# Nanobody contacts at an arginine-bearing site on an acyltransferase

This site asks a binder to accommodate charge and grease side by side: a helix presents arginines, while nearby loops expose valines, methionines, histidines and a tryptophan. The target is acyl-[acyl-carrier-protein]-UDP-N-acetylglucosamine O-acyltransferase from Bacteroidota, and the binder is a 118-residue nanobody. All structures and outcomes here are computed predictions, not assay results.

Target sequence: MISNQAYIHPDAKLGKNVTVEPFAYIAGDVVIGDDCWIGPGAVIHDGARIGKGCKIHTAASIACTPQDLKFVGEKTTAEIGDYNEIRECVTISRGTASRGKTVVGSHNLIMAYVHIAHDDVVGSHCVMANRVSLAGEVEVGDWAVIGGHVAVHQWTRIGEHTMIQGGALVGKDIPPFITVSNNDPVRFACVNRVGLSRRGFTPETISQIHDACRILFQSGLNYLNGCEEVEKQIPQSPERDRLIRFIRESQRGIIKPYSQSNEKDE

Starting nanobody: EVQLVESGGGLVQPGGSLTLSCAASGSSDIIFDMAWYRQAPGKKRELVAGIFLHGVPIYMDSVKGRFTISRDNAKNSVYLQMNSLRAEDTAVYYCAALTLARLDLEYWGQGTLVTVSS

Backbone model:
């Protein structure tokens, strides 16, 4: 059902069974897939490419103009996959000349007041709690869970299956499979065992990740030497190799290793 | 404080069906995920199925195609439909949950016994 109190530009391309609530605004250079719900007062700007089955809640602003001061109106996109829930007052900027697009995958829960900036690449099955702010050109891996009020610095990479404690100020890359504390600066806390278990990782695989992380984050080795030691001691696996590759490819550097100041209570 | 109450366990013949329920109460926070684990005598507790807030399910290989997990967010409840039951499915089944405020704190029910026997 499309409300007669909504504005939909005649050039917009809407799929089947799209619901548009009163006071929504949909610009002309927009594609919205089947079965989407566009909530009251949501604004879908030029450049939006939205998949099927998404829910865009009240006052969300999709494909809004990048806040980057070098942006001068380039024709760019915000590309959003399928089955995302995008809650109230979320802002997702379209890309700049840097990547040409902002990308959000599928099956994400993006809670109220989250900001996804220009040229960000967010994977699938992520959760971003209230008021998470991603700066520009941030990468977020699949199944990342980002606690409320987390702020992420431009160009930072967050690996898959991570859990970031609420309130963290993230200025360095976070390797996959780990939980990080909200220290300033952010530090390794532990392997994200609960998250990995809930996603069907076997106890054996989780144990191998744990052993690799002991070497990488708890041994006192610098990260490159830690990667060499992991290659010597830990049997090869996709998860081991993913950790090593992530660390070796880092341009911003990796979060701080484990410290007794953030040691878990016994 | 979240409290989880399982129900629906019992004795069933091989090939039979059973539906487990778990209701969460006592939380003002959003229940992020809910899951079923099971523990057979002499074995460690293992994940059976999980379901996230937006309804995406995960299943262990041993139950795929036989078990279906679903949730009702309005009731803060999760259900496990168990079909084609086998003797090796005999276990105490536990409901587990996380809230968005405490993703590091698992809440557990007390368990419900499922016995598959002729």
């Amino acid at each position: 059902m499309i409300s007669n109190q909504a504005y939909i530009h005649p050039d917009a391309k809407l799929g089947k069974n799209v619901t548009v609530e009163p006071f929504a605004y949909i610009a002309g250079d927009v594609v919205i897939g089947d079965d989407c719900w566009i909530g009251p007062g949501a604004v879908i700007h030029d450049g939006a490419r939205i998949g099927k089955g998404c829910k865009i809640h009240t006052a969300a602003s999709i494909a809004c103009t990048p806040q980057d001061l070098k942006f001068v109106g380039e024709k760019t996109t915000a590309e959003i996959g399928d089955y995302n829930e995008i809650r109230e007052c979320v802002t997702i900027s379209r890309g700049t000349a840097s990547r040409g697009k902002t990308v959000v995958g599928s099956h994400n829960l993006i809670m109220a007041y989250v900001h996804i900036a220009h040229d960000d690449v967010v994977g699938s099955h992520c959760v971003m709690a209230n008021r998470v702010s991603l700066a520009g050109e941030v990468e977020v891996g699949d199944w990342a869970v980002i606690g409320g009020h987390v702020a992420v610095h431009q160009w930072t990479r967050i690996g898959e299956h991570t859990m970031i404690q609420g309130g963290a100020l993230v200025g360095k890359d976070i390797p996959p499979f780990i939980t990080v504390s909200n220290n300033d600066p952010v530090r390794f806390a532990c392997v994200n065992r609960v998250g990995l278990s809930r996603r069907g990782f076997t106890p054996e695989t989780i144990s191998q990740i744990h052993d690799a992380c002991r070497i990488l984050f708890q041994s006192g080795l610098n990260y490159l030497n830690g990667c060499e030691e992991v290659e010597k001691q830990i049997p090869q696996s996709p998860e081991r190799d993913r950790l090593i590759r992530f660390i070796r490819e880092s341009q911003r550097g990796i979060i701080k290793p484990y410290s007794q100041s953030n040691e878990k209570d016994e | 404080e979240v409290q989880l109450v399982e129900s629906g366990g019992g004795l069933v013949q091989p090939g039979g069906s059973l539906t487990l329920s778990c209701a969460a109460s006592g939380s003002s926070d959003i229940i992020f995920d809910m899951a079923w684990y099971r523990q057979a005598p002499g074995k460690k507790r293992e994940l059976v199925a999980g379901i996230f807030l937006h309804g995406v399910p995960i299943y262990m290989d041993s139950v795929k195609g036989r078990f279906t997990i679903s949730r009702d967010n309005a009731k803060n409840s999760v259900y496990l439909q168990m079909n084609s039951l086998r003797a090796e499915d005999t276990a105490v089944y536990y409901c587990a949950a996380l809230t968005l405020a405490r993703l590091d704190l698992e809440y557990w029910g007390q368990g419900t016994l499922v016995t598959v026997s002729s």

Numbering is sequential along each chain, with no antibody scheme. Each round mutates the nanobody that is the best design so far and is compared with it. Only mutations from rounds that rank better carry forward.

## Around the target's Arg198 and histidines

Round 1 changes alanine 97 to tyrosine in CDR3, where the alanine only grazes target Arg198. The variant ranks worse. It has no reliable bound model, and the ring may be too large for the space.

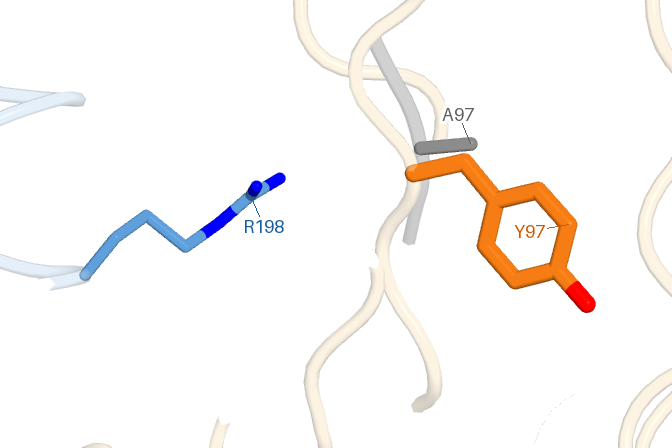
Alanine 97 to tyrosine near target Arg198, with the old side chain gray, the new one orange and the target blue. In every panel, a dashed line is a polar contact in that particular model; the description keeps to bonds found in a majority of the models.

Round 2 changes valine 56 to leucine in CDR2, where the valine rests against target His107 and His125. The predicted effect is negative. The new contacts are uncertain, but a longer, differently branched side chain may fit the histidines less well.

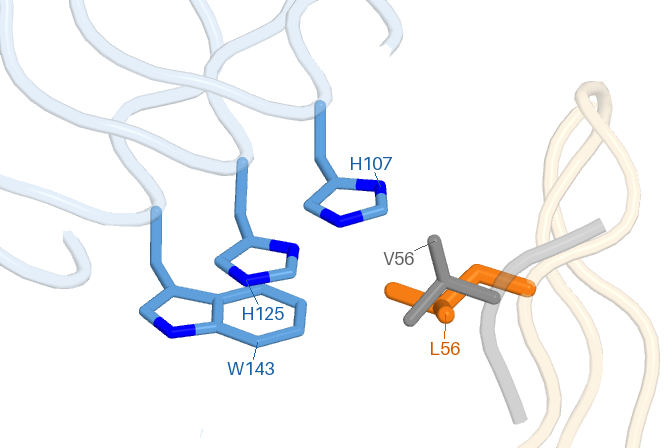
Valine 56 to leucine, with target His107, His125 and Trp143.

Round 3 combines alanine 35 to aspartate in CDR1 with leucine 98 to phenylalanine in CDR3. Both original residues touch target Arg198, and the leucine also meets Val194. Predicted binding is far weaker, with no dependable placement. A buried acid or an oversized ring could each be responsible.

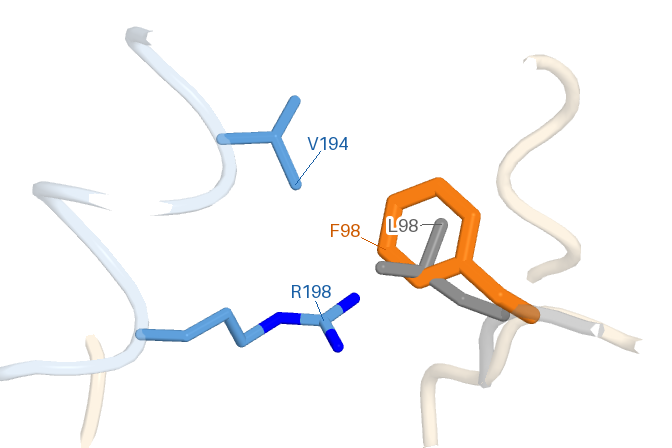
Leucine 98 to phenylalanine, overlaid on the earlier design's pose, with target Val194 and Arg198.

## The target's valine and methionine surface

Round 4 changes leucine 100 to glutamate in CDR3. The leucine brushes target Met111 and Val127. This mutation is expected to hurt greatly. The bound arrangement is unresolved, perhaps because a charge loses water beside these nonpolar residues without gaining a partner.

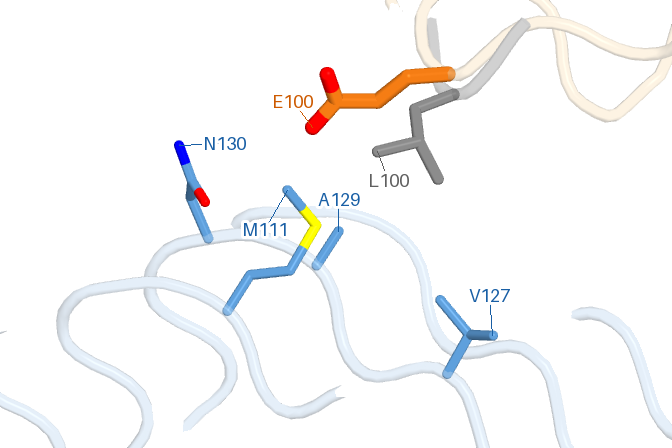
Leucine 100 to glutamate, with target Met111, Val127, Ala129 and Asn130.

Round 5 changes leucine 103 to methionine and aspartate 104 to glycine, both in CDR3. The leucine lies against target Val145 and Met163, while the aspartate just reaches Met163. The pair ranks better and carries forward.

Binder Met103 keeps the leucine's contacts and adds target Gly147, while binder Gly104 has no lasting contact. Elsewhere, binder Phe32 moves from target Val127 to Val145, binder Asp33 gains a salt bridge to target Arg199, and binder His54 meets target Leu109. Flexible methionine may follow the surface more closely, or glycine may relax the loop, so neither earns the credit alone.

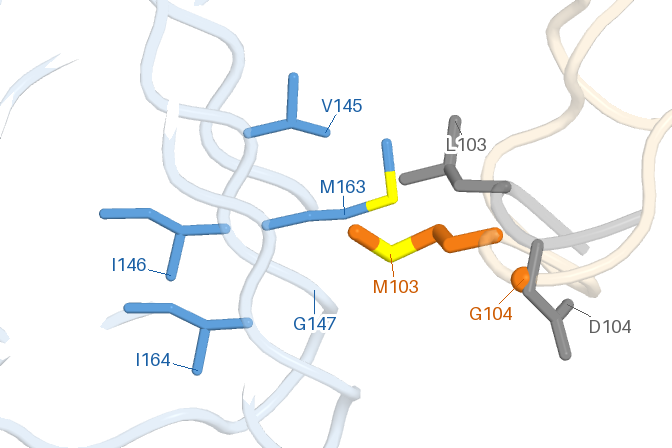
Leucine 103 to methionine and aspartate 104 to glycine, with target Val145, Gly147 and Met163.

Round 6 changes methionine 103 to asparagine, replacing the side chain that covers target Val145, Gly147 and Met163. The design ranks far worse and cannot be placed with confidence. A short polar amide probably covers this greasy patch poorly compared with leucine or methionine.

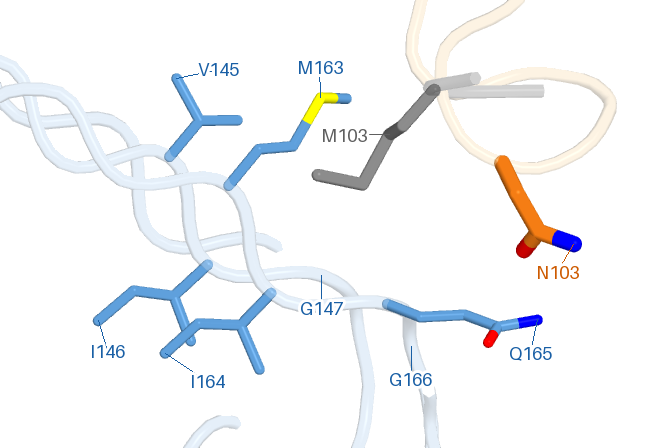
Methionine 103 to asparagine, with target Val145, Gly147 and Met163.

Round 7 changes phenylalanine 32 to histidine in CDR1, where the ring sits on target Val145. The predicted effect is strongly negative. No clear binding geometry emerges, and the smaller, more polar ring plausibly makes a poorer partner for valine.

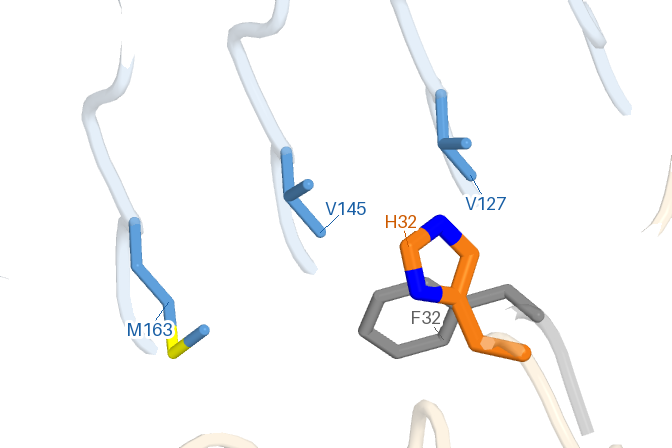
Phenylalanine 32 to histidine, with target Val127, Val145 and Met163.

## The target helix at Val194

Round 8 changes leucine 98 to tryptophan at the contact with target Val194. Predicted binding is much weaker. The complex is too uncertain to show new contacts, though the bulky indole may crowd the helix.

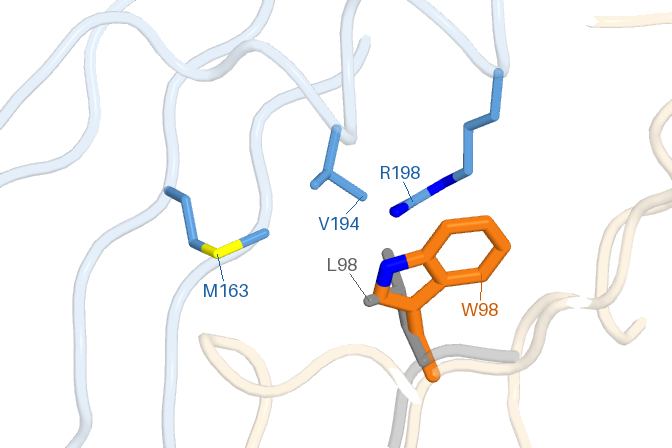
Leucine 98 to tryptophan, with target Met163, Val194 and Arg198.

Round 9 pairs leucine 98 to glutamine with glutamate 106 to leucine, also in CDR3. Both original residues touch target Val194, and the glutamate forms a salt bridge with target Arg198. The variant ranks far worse and lacks a trustworthy pose. Losing the salt bridge is a likely cost, but the glutamine may contribute.

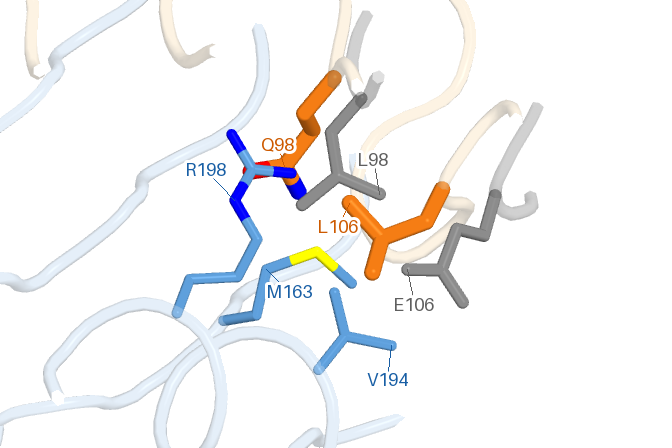
Leucine 98 to glutamine and glutamate 106 to leucine, with target Met163, Val194 and Arg198.

Round 10 changes methionine 34 to glutamine in CDR1 and leucine 98 to glutamate. The methionine skims target Arg198, and the leucine leans on target Val194. Predicted binding is about the same, so neither mutation is kept.

Binder Glu98 forms a salt bridge with target Arg198, while binder Gln34 makes no consistent contact. However, binder Tyr37 loses its hydrogen bond and packing with that arginine, and binder His54 leaves target Leu109. The new charge pair may simply offset these losses.

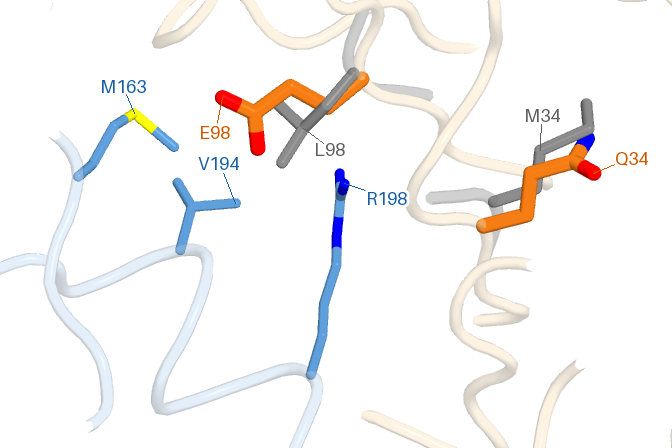
Leucine 98 to glutamate and methionine 34 to glutamine, with target Met163, Val194 and Arg198.

## From the target's loops to its arginines

Round 11 changes aspartate 33 to glycine in CDR1 and leucine 53 to tryptophan in CDR2. The aspartate lies against target Arg198 and forms salt bridges with it and Arg199, while the leucine touches target Leu109. Together the mutations are expected to hurt badly. No convincing complex results, which could reflect the missing charge, the added bulk or both.

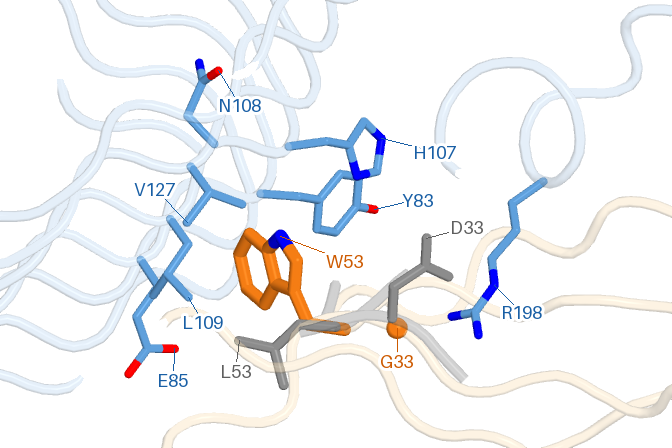
Leucine 53 to tryptophan and aspartate 33 to glycine, with target His107, Leu109, Val127 and Arg198.

Round 12 changes phenylalanine 32 to tyrosine and, in CDR2, proline 57 to threonine. The phenylalanine contacts target Val145, and the proline has no regular target partner. The predicted effect is positive, making this the best design so far.

Binder Tyr32 settles on target Val127, while binder Thr57 also lacks a steady partner. Binder Phe52 shifts from target Arg199 to Arg198. Binder Asp33 loses its bridge to target Arg199, and binder His54 loses target Leu109. Tyrosine may preserve nonpolar ring packing while threonine alters the loop, but their effects cannot be separated.

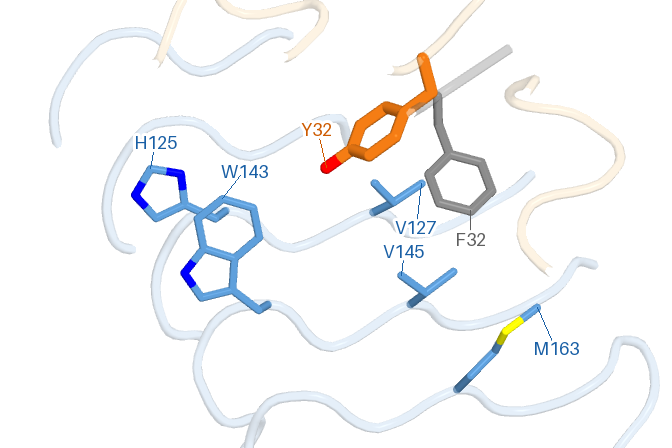
Phenylalanine 32 to tyrosine, with target Val127, Trp143 and Val145.

Round 13 combines isoleucine 58 to tyrosine in CDR2 with alanine 97 to tyrosine. The isoleucine lightly touches target Arg198, Arg199 and Gly200, and the alanine grazes Arg198. This design ranks much worse, and its placement is uncertain. Crowding is plausible, but tyrosine at 97 already ranks worse alone in an earlier background, so the role of position 58 is unclear.

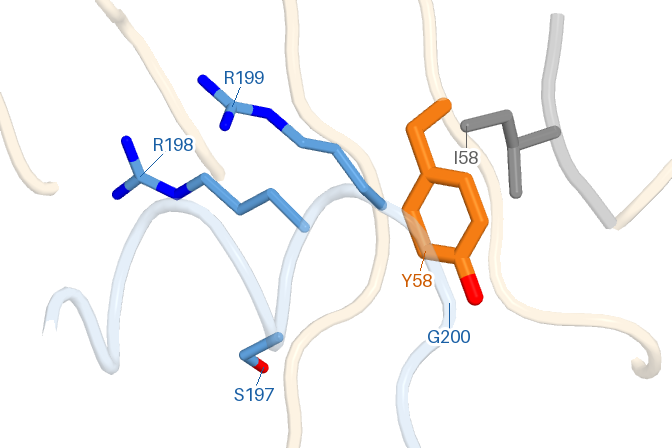
Isoleucine 58 to tyrosine, with target Ser197, Arg198, Arg199 and Gly200.

Round 14 changes phenylalanine 52 to tryptophan in CDR2 and glutamate 106 to phenylalanine. The original ring rests on target Trp143 and Arg198, while the glutamate touches target Val194 and pairs with Arg198. Predicted binding is far weaker, without a well-defined complex. As in round 9, removing the acid is a suspect, though either new ring could also clash.

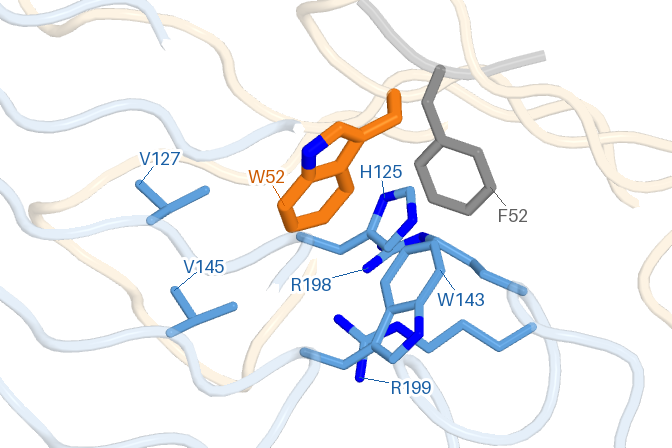
Phenylalanine 52 to tryptophan, with target Trp143, Arg198 and Arg199.

Round 15 changes tyrosine 32 to glutamine and, in CDR3, alanine 96 to valine. The tyrosine covers target Val127, and the alanine scarcely reaches target Arg198. The predicted effect is sharply negative, and new contacts cannot be assigned. Loss of nonpolar ring packing would agree with round 7, although the valine may also matter.

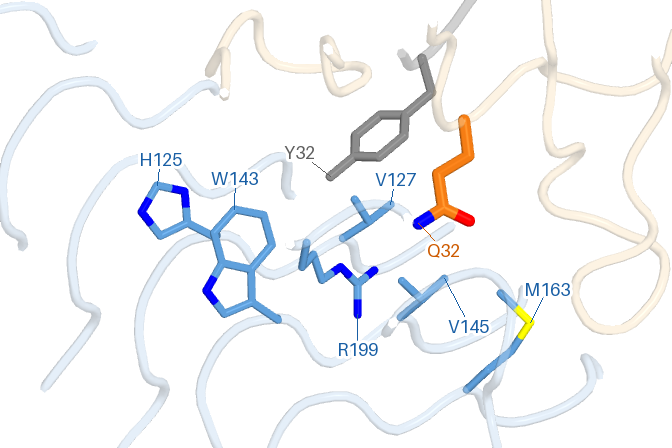
Tyrosine 32 to glutamine, with target Val127, Trp143 and Val145.

## The flank of CDR3

Round 16 changes leucine 105 to lysine, at a position with no persistent target contact. The variant ranks better and is kept. The lysine has no steady target partner either, so the contacts do not explain the gain.

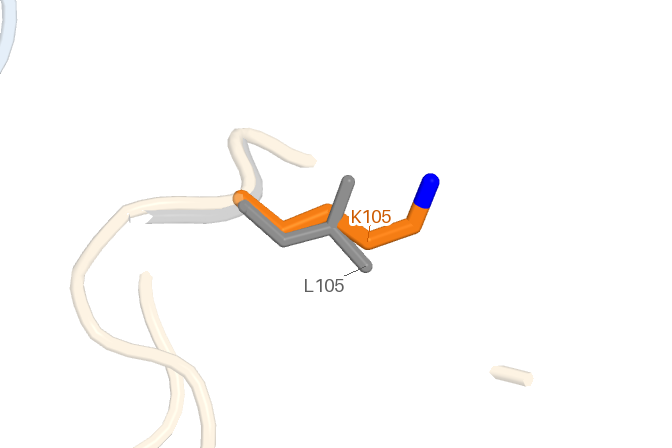
Leucine 105 to lysine, with no target residue near enough to draw.

## The interface as a whole

The overall best design is: EVQLVESGGGLVQPGGSLTLSCAASGSSDIIYDMAWYRQAPGKKRELVAGIFLHGVTIYMDSVKGRFTISRDNAKNSVYLQMNSLRAEDTAVYYCAALTLARMGKEYWGQGTLVTVSS

It ranks far better than the start and has a confidently predicted interface. It carries phenylalanine 32 to tyrosine, proline 57 to threonine, leucine 103 to methionine, aspartate 104 to glycine and leucine 105 to lysine.

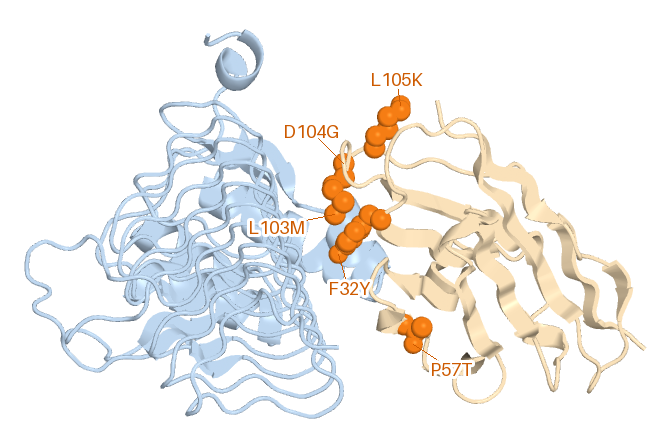
The whole final complex, with the target pale blue, the binder pale orange and side chains that differ from the start as orange spheres.

The predictions favor surrounding target Arg198 with acids and hydrogen-bonding groups. Binder Asp33 and Glu106 form salt bridges with it, and framework Tyr37 hydrogen-bonds to it and to target Ser197. Both acids look worth keeping, although each is only removed alongside another mutation. Binder Leu98 fits against target Val194 and Arg198, and glutamate there is tolerated in one paired change.

On the target's loops, the predictions favor nonpolar cover. This means phenylalanine or tyrosine at binder position 32 near target Val127, methionine or leucine at 103 over target Val145 and Met163, and leucine at 100, which ends up against target Leu109. Binder Phe52 meets target Trp143, while binder His54 and Val56 engage target His107 and His125.

The predictions argue against histidine at binder position 32, asparagine at 103, glutamate at 100, leucine at 56 and large rings at 97 or 98. Even a light contact, as at 97 or 100, does not mean that a position is free to change.